Fitting an antibody Fv to a Deferribacterales response regulator

This site asks a binder to cover hydrophobic side chains on a helix and a neighbouring loop while accommodating the lysines and arginines beside them. The target is a response regulator from Deferribacterales, possibly just one domain of it. All structures and binding effects here come from computational prediction, not laboratory measurement.

Target: MTKDLSSLSILYVEDESVTRMAVTRVLQKRVGNIYPAKDGKEGLSMFLEHRPDMVLTDLQMPVMDGWEMISEIRKVAPAVPIIVISAYEYDNSDRTVSDSIVKPVIKDTLFEKIECCSK

Starting Fv: VH: QVHLVQSGAEVKEPGSSVTVSCKASGGDFFEDAYSWVRQAPGQGLEWMGGILLLVGTATSAQRFQGRVTFTADESTTTVYMDLSSLRSDDTAVYYCARGDWFIFPRGRIIIFYLTDSWGQGTLVTVSS VL: EIVMTQSPATLSLSSGERATLSCRASRSVGRQLAWYQQKPGQAPRLLIYDASKLATGFSARFAGSGSGTEFTLTISSLQSEDSAIYYCQQHYNQPPLTFGQGTKVEIK

Co-folded model of the target and the binder:
Amino acid sequence: MTKDLSSLSILYVEDESVTRMAVTRVLQKRVGNIYPAKDGKEGLSMFLEHRPDMVLTDLQMPVMDGWEMISEIRKVAPAVPIIVISAYEYDNSDRTVSDSIVKPVIKDTLFEKIECCSK
Amino acid sequence: QVHLVQSGAEVKEPGSSVTVSCKASGGDFFEDAYSWVRQAPGQGLEWMGGILLLVGTATSAQRFQGRVTFTADESTTTVYMDLSSLRSDDTAVYYCARGDWFIFPRGRIIIFYLTDSWGQGTLVTVSS
Amino acid sequence: EIVMTQSPATLSLSSGERATLSCRASRSVGRQLAWYQQKPGQAPRLLIYDASKLATGFSARFAGSGSGTEFTLTISSLQSEDSAIYYCQQHYNQPPLTFGQGTKVEIK
């Protein structure tokens, strides 16, 4: 089940440079715009500038962690879909984020979550 | 649906090298991970390593370190396994297999498998 | 590296019987475990992924279960075409990915 994502814009935040490049390239083939950022500070700056339709972020980052960035984004875009990627299962009982992916990340799982959250 | 077609059987002398090719069609060659698995006669399956062009990474099992090289040619959608310094216990059927890639904790991408497509196998016989 | 141990080595059963194959990991692999079926002269085929999800092209007679260190493959009513060697395989840690030594299933 494949949806057309060619009009979707995504902020992708990941501090590990090889991972950031690999996921960005995979997403670029199907997503209309992707804004890769290396940390939460750059991610927040890009969010404010570009107002992407969706945020995909790793949680554990050295400059501004993913939770700090999410908190700031929610101040200006309380409803934007946010998908988090983490090493551990995340309890989303407070509905802080839209969905989560536990590492290791499988490409099909990544697109399933993006498609589910893009509406 | 991905199809993997491997090069033909080979008979080699001890101390020589072999290259096994595996041509992929029907998938996303650049983004898919490719593994090599061998099976000695009457034995189980042994993972040798693999390659993922997306990140330019090849990984080998430690027992083959220094003897095996994995490469790929994107223009022909073909992956290669080169095994050197052959000895009689390298006699096996060598399979290529396609799989997915993972992002592991600490930001590493590791070439690995859930392998949903396998080549037909290539028998390499190292004469005694 | 994670050692995968399968039992029994050979399972000889009559057609229609229930086959139970075990796979144990030397440390937890979560649900990152697959089962493969290999018939003589053929490449392995993916049978079960994510410990319990059935691959395309296999009968619902096959079921996988387990997590952590203990996993089971069950064939609910053994058919003649199920005669094969079954391998479990983990992909939790790198390197290397490791297979169990296999369980041969035979029809009496």

Numbering runs sequentially along each chain. Binder residues are marked HC (heavy chain) or LC (light chain), and unmarked residues belong to the target. Each step edits the baseline, the best design so far.

Step 1 is HC F30M/L54K/D100Q/I103L. HC F30 rests on R25, HC L54 covers A22, R25 and V26, and HC D100 lies near the like-charged D108. HC I103 contacts T19 and V105, hydrogen bonding backbone to backbone with the latter. The variant is predicted to bind less strongly than the baseline. It has no reliable pose, though a lysine beside R25 is a plausible liability.

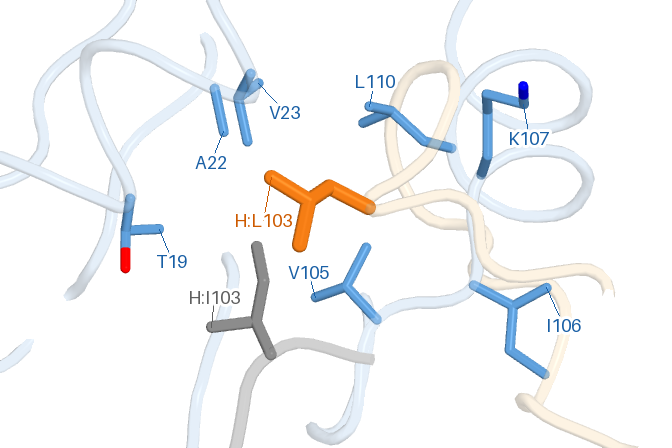
HC I103L overlaid on the earlier pose near T19 and V105, with the old side chain gray, the new one orange and target residues blue. Each close-up shows one of several predicted models, with close polar atoms joined by dashes; the text follows the consensus of the predictions, so the two can differ.

Step 2 is HC E31Q/W101F/I103L/F104V. HC E31 touches V26 and forms salt bridges with K29 and K107, HC W101 lies against V26 and K107, HC I103 holds T19 and V105, and HC F104 meets P104. Together the edits hurt predicted binding. The placement is again uncertain; lost charge and smaller side chains could both contribute.

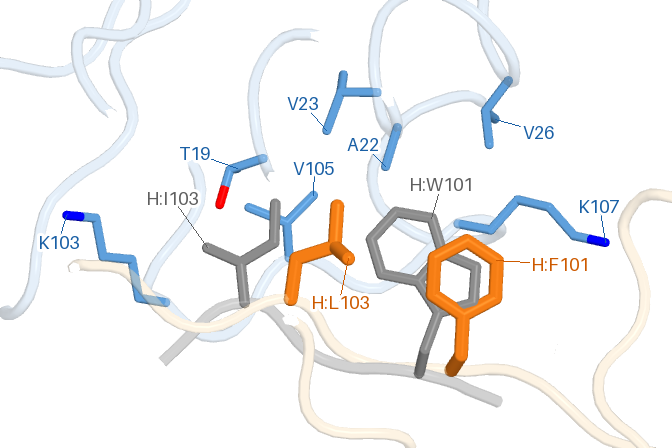
HC W101F/I103L with T19, V26, V105 and K107.

Step 3, HC W101V/P105D, replaces the tryptophan on V26 and K107 and a proline grazing K103. In silico, this looks like a downgrade. No dependable pose emerges. Valine may be too small to replace the indole, but the proline edit confounds that reading.

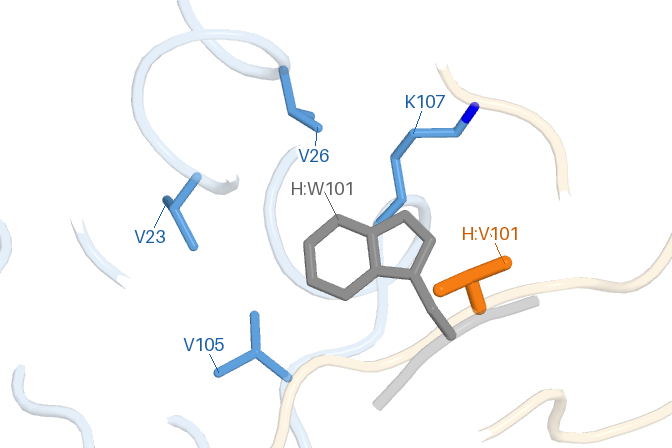
HC W101V with V23, V26, V105 and K107.

Step 4 is HC V55I/F102Y. The valine, in CDR-H2, touches V18; the phenylalanine, in CDR-H3, lies on P104 and I106. The modelled hold on the target is far stronger, and this becomes the baseline. HC I55 now reaches M21 and A22 as well as V18, HC Y102 keeps the same partners, and HC D100 no longer crowds D108. Fuller coverage of the helix is an attractive explanation, although neither edit is tested alone.

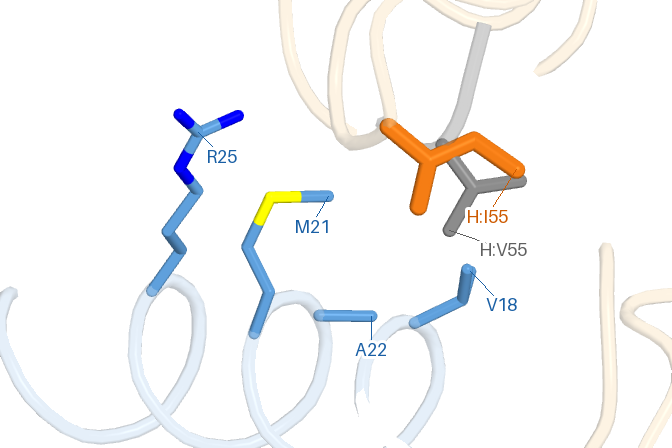
HC V55I with V18, M21, A22 and R25.

Step 5 is HC E31D/L53R. In this baseline the glutamate touches V26 and pairs with K29, R30 and K107, while the leucine brushes R25. The prediction is greatly reduced binding. HC D31 still meets V26 but bridges only to K29, and HC R53 finds no lasting partner. HC D32 and HC W101 pick up K107, while HC D100 approaches D108 again. Aspartate may be too short to span the basic cluster.

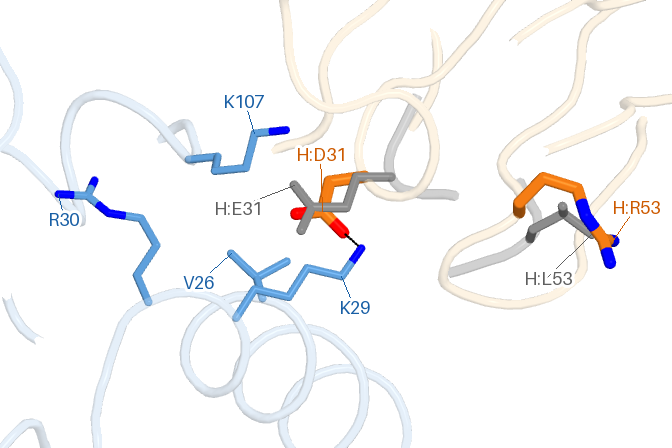
HC E31D/L53R with V26, K29, R30 and K107.

Step 6, HC E31F/I103P, replaces that same glutamate and the isoleucine on T19 and V105. The computed affinity falls sharply. The pose shifts: HC F31 leans on R25 and K29 without salt bridges, HC P103 keeps only T19, and HC L54 leaves V26 and loses a backbone hydrogen bond to R25. Proline has no amide hydrogen, which may explain why the pairing with V105 also disappears.

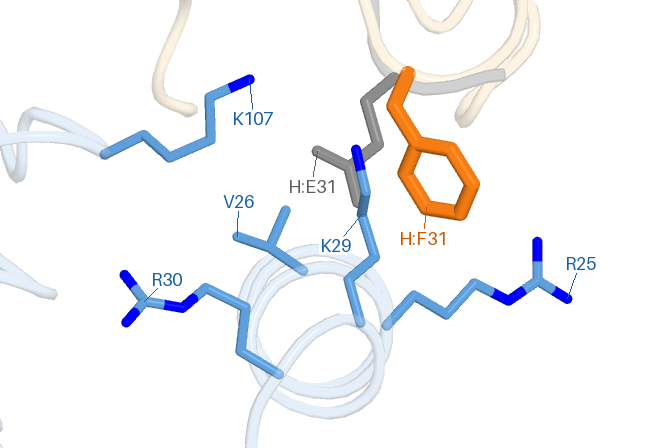
HC E31F with R25, V26, K29, R30 and K107.

Step 7 is HC P105E alone, at a proline now nestled against K103 and P104. The variant is expected to bind less strongly. The glutamate makes no persistent contact, so in this setting it seems to give up proline's packing without gaining a salt bridge.

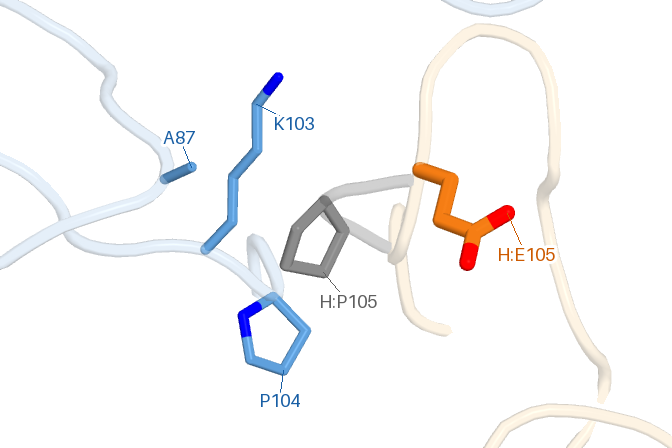
HC P105E with A87, K103 and P104.

Step 8, HC F30L/I55L, changes the ring on R25 and the isoleucine over V18, M21 and A22. This hurts predicted binding badly, leaving no trustworthy pose. Both replacements are hydrophobic, which suggests that shape matters at one or both positions.

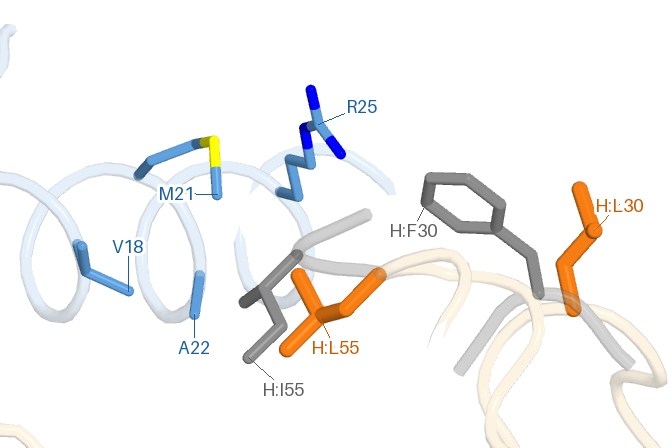
HC F30L/I55L with V18, M21, A22 and R25.

Step 9 is LC Q32N, shortening a CDR-L1 glutamine that skims P104. Computationally, it comes out as a downgrade. The asparagine makes no stable contact, presumably for want of reach.

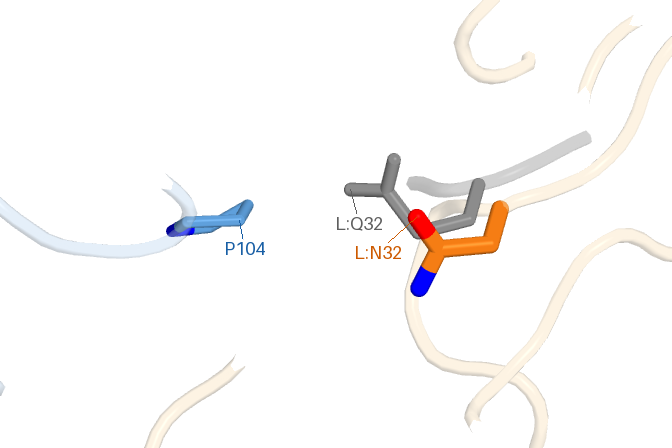
LC Q32N with P104.

Step 10 is HC D28W/R108H. The aspartate pairs with K29, and the arginine lies against E16. The predicted hold is weaker. HC W28 stacks against K29 and R30, while HC H108 loses touch with the target. HC E31 loses its bridge to K29 and HC I55 leaves A22. New salt bridges from HC D32 and HC D100 to K107 apparently fail to compensate, especially with HC D100 back near D108.

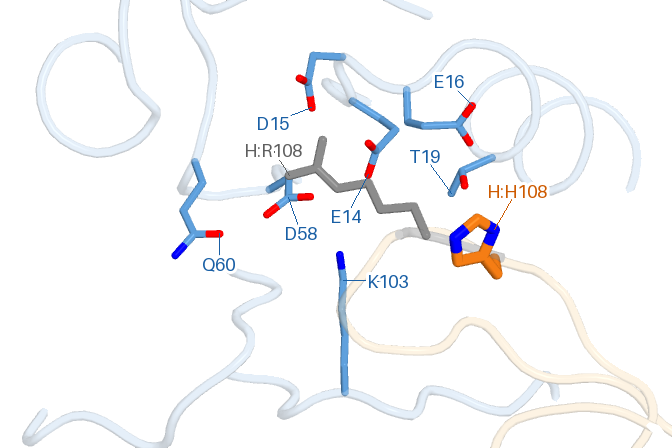
HC R108H with E14, E16 and T19.

Step 11 is HC F104D, replacing the ring on P104. The model calls for enhanced binding, and the edit is carried forward. HC D104 only grazes K103, HC P105 loses its packing there, and HC I109 settles onto T19. The gain may come from a repositioned loop or from negative charge near K103, though no salt bridge appears.

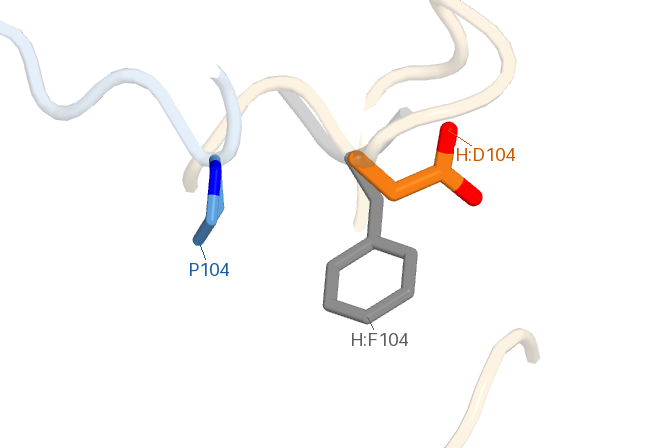
HC F104D with P104.

Step 12, HC E31I/Y102N, replaces the glutamate in the basic cluster and the tyrosine on P104. This is predicted to be a strongly affinity-reducing change. HC I31 touches V26, K29 and K107, and HC N102 still meets P104, but the glutamate's salt bridges are gone. HC D28 also releases K29, and HC I109 leaves T19. Packing probably cannot replace charge pairing here, although the lost aromatic ring may matter too.

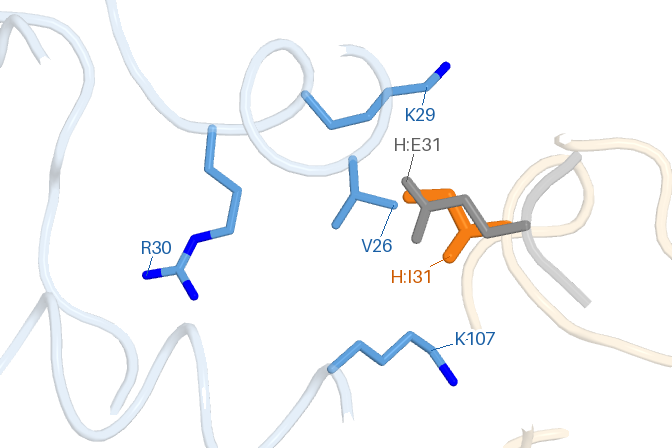
HC E31I with V26, K29, R30 and K107.

Step 13 is LC G30R, at a glycine with no regular target contact. The variant seems, by prediction, to bind about as strongly as the baseline and is not kept. The arginine also stays clear of the target, consistent with a tolerant position.

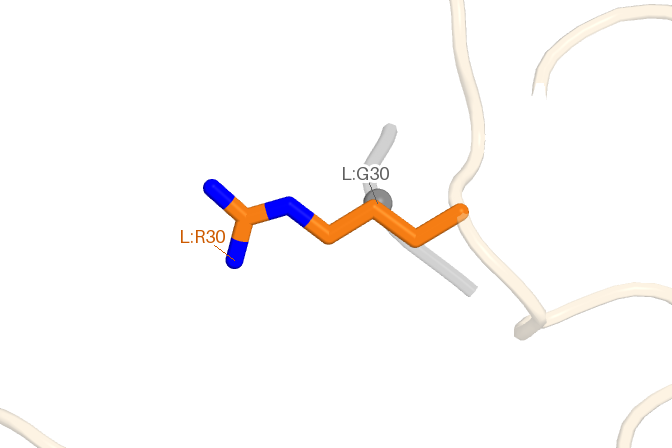
LC G30R, with no target residue close enough to draw.

Step 14, HC F30L/I55M, returns to the ring on R25 and the isoleucine over V18, M21 and A22. The pair greatly harms predicted binding. HC L30 moves to K29, HC M55 merely brushes V18 and R25, and HC I109 loses T19. Flexible methionine may fit the helix less snugly, but HC F30L is shared with step 8 and could account for both losses.

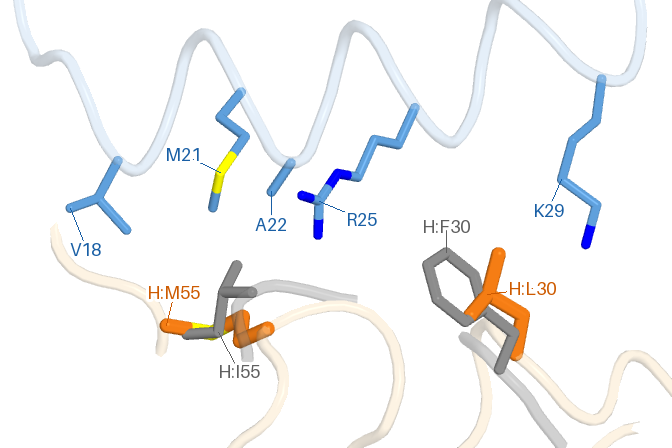
HC F30L/I55M with V18, M21, A22, R25 and K29.

Step 15 combines HC D32E/A33P with LC G30R/P96S. HC D32 lightly touches K107, and the others make no sustained target contact. In silico this is an upgrade, and all four edits join the baseline. HC E32 still only brushes K107 and the rest remain out of contact, so the contacts do not explain the gain.

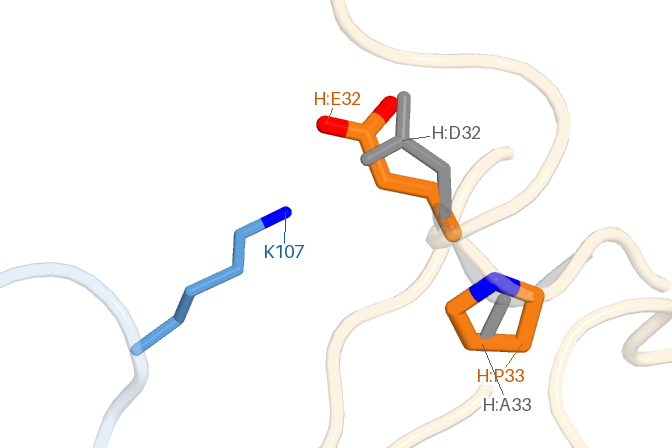
HC D32E/A33P with K107.

Step 16 is HC P105E/F112R. The proline now only skims A87 and K103, and the phenylalanine has no consistent target partner. The modelled hold is stronger, and both edits are kept. HC E105 skims the same residues and HC R112 stays off the target, leaving the gain unexplained. HC P105E alone was unfavorable in step 7; perhaps the proline now has less packing to lose, or HC F112R supplies the benefit.

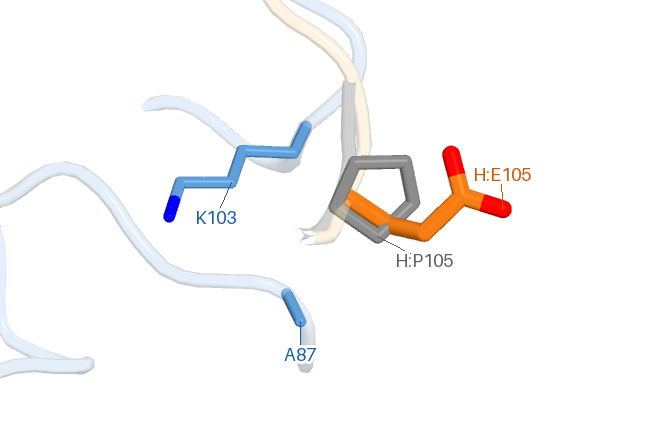
HC P105E with A87 and K103.

The best design carries HC D32E/A33P/V55I/F102Y/F104D/P105E/F112R and LC G30R/P96S. It is predicted to bind far better than the start, with a confidently modelled interface.

Final Fv: VH: QVHLVQSGAEVKEPGSSVTVSCKASGGDFFEEPYSWVRQAPGQGLEWMGGILLLIGTATSAQRFQGRVTFTADESTTTVYMDLSSLRSDDTAVYYCARGDWYIDERGRIIIRYLTDSWGQGTLVTVSS VL: EIVMTQSPATLSLSSGERATLSCRASRSVRRQLAWYQQKPGQAPRLLIYDASKLATGFSARFAGSGSGTEFTLTISSLQSEDSAIYYCQQHYNQPSLTFGQGTKVEIK

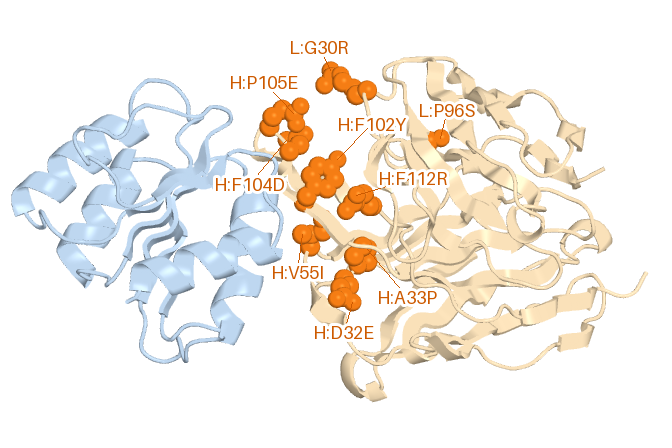
The final complex, with the target pale blue, the binder pale orange and side chains that differ from the start as orange spheres.

The predictions favor a heavy-chain interface with acids facing the basic cluster: HC D28 toward K29 and R30, and a full-length glutamate at HC 31 that also reaches K107. Across the helical face from V18 to V26, they favor hydrophobic HC L54, HC I55 and HC I109, with aromatic HC F30 on R25 and HC W101 on V26. Along the target loop, HC Y102 covers P104 and HC I103 pairs with the backbone of V105, while the backbone of HC G107 hydrogen bonds to T19. At HC 104, aspartate is preferred to phenylalanine.

The changes to avoid, mostly inferred from combined edits, are shortening or neutralizing HC E31, shrinking the aromatics at HC 30, 101 and 102, swapping HC I55 for leucine or methionine, and putting proline at HC 103. Shortening LC Q32 is also disfavored, and the predicted value of glutamate at HC 105 depends on the edits that accompany it.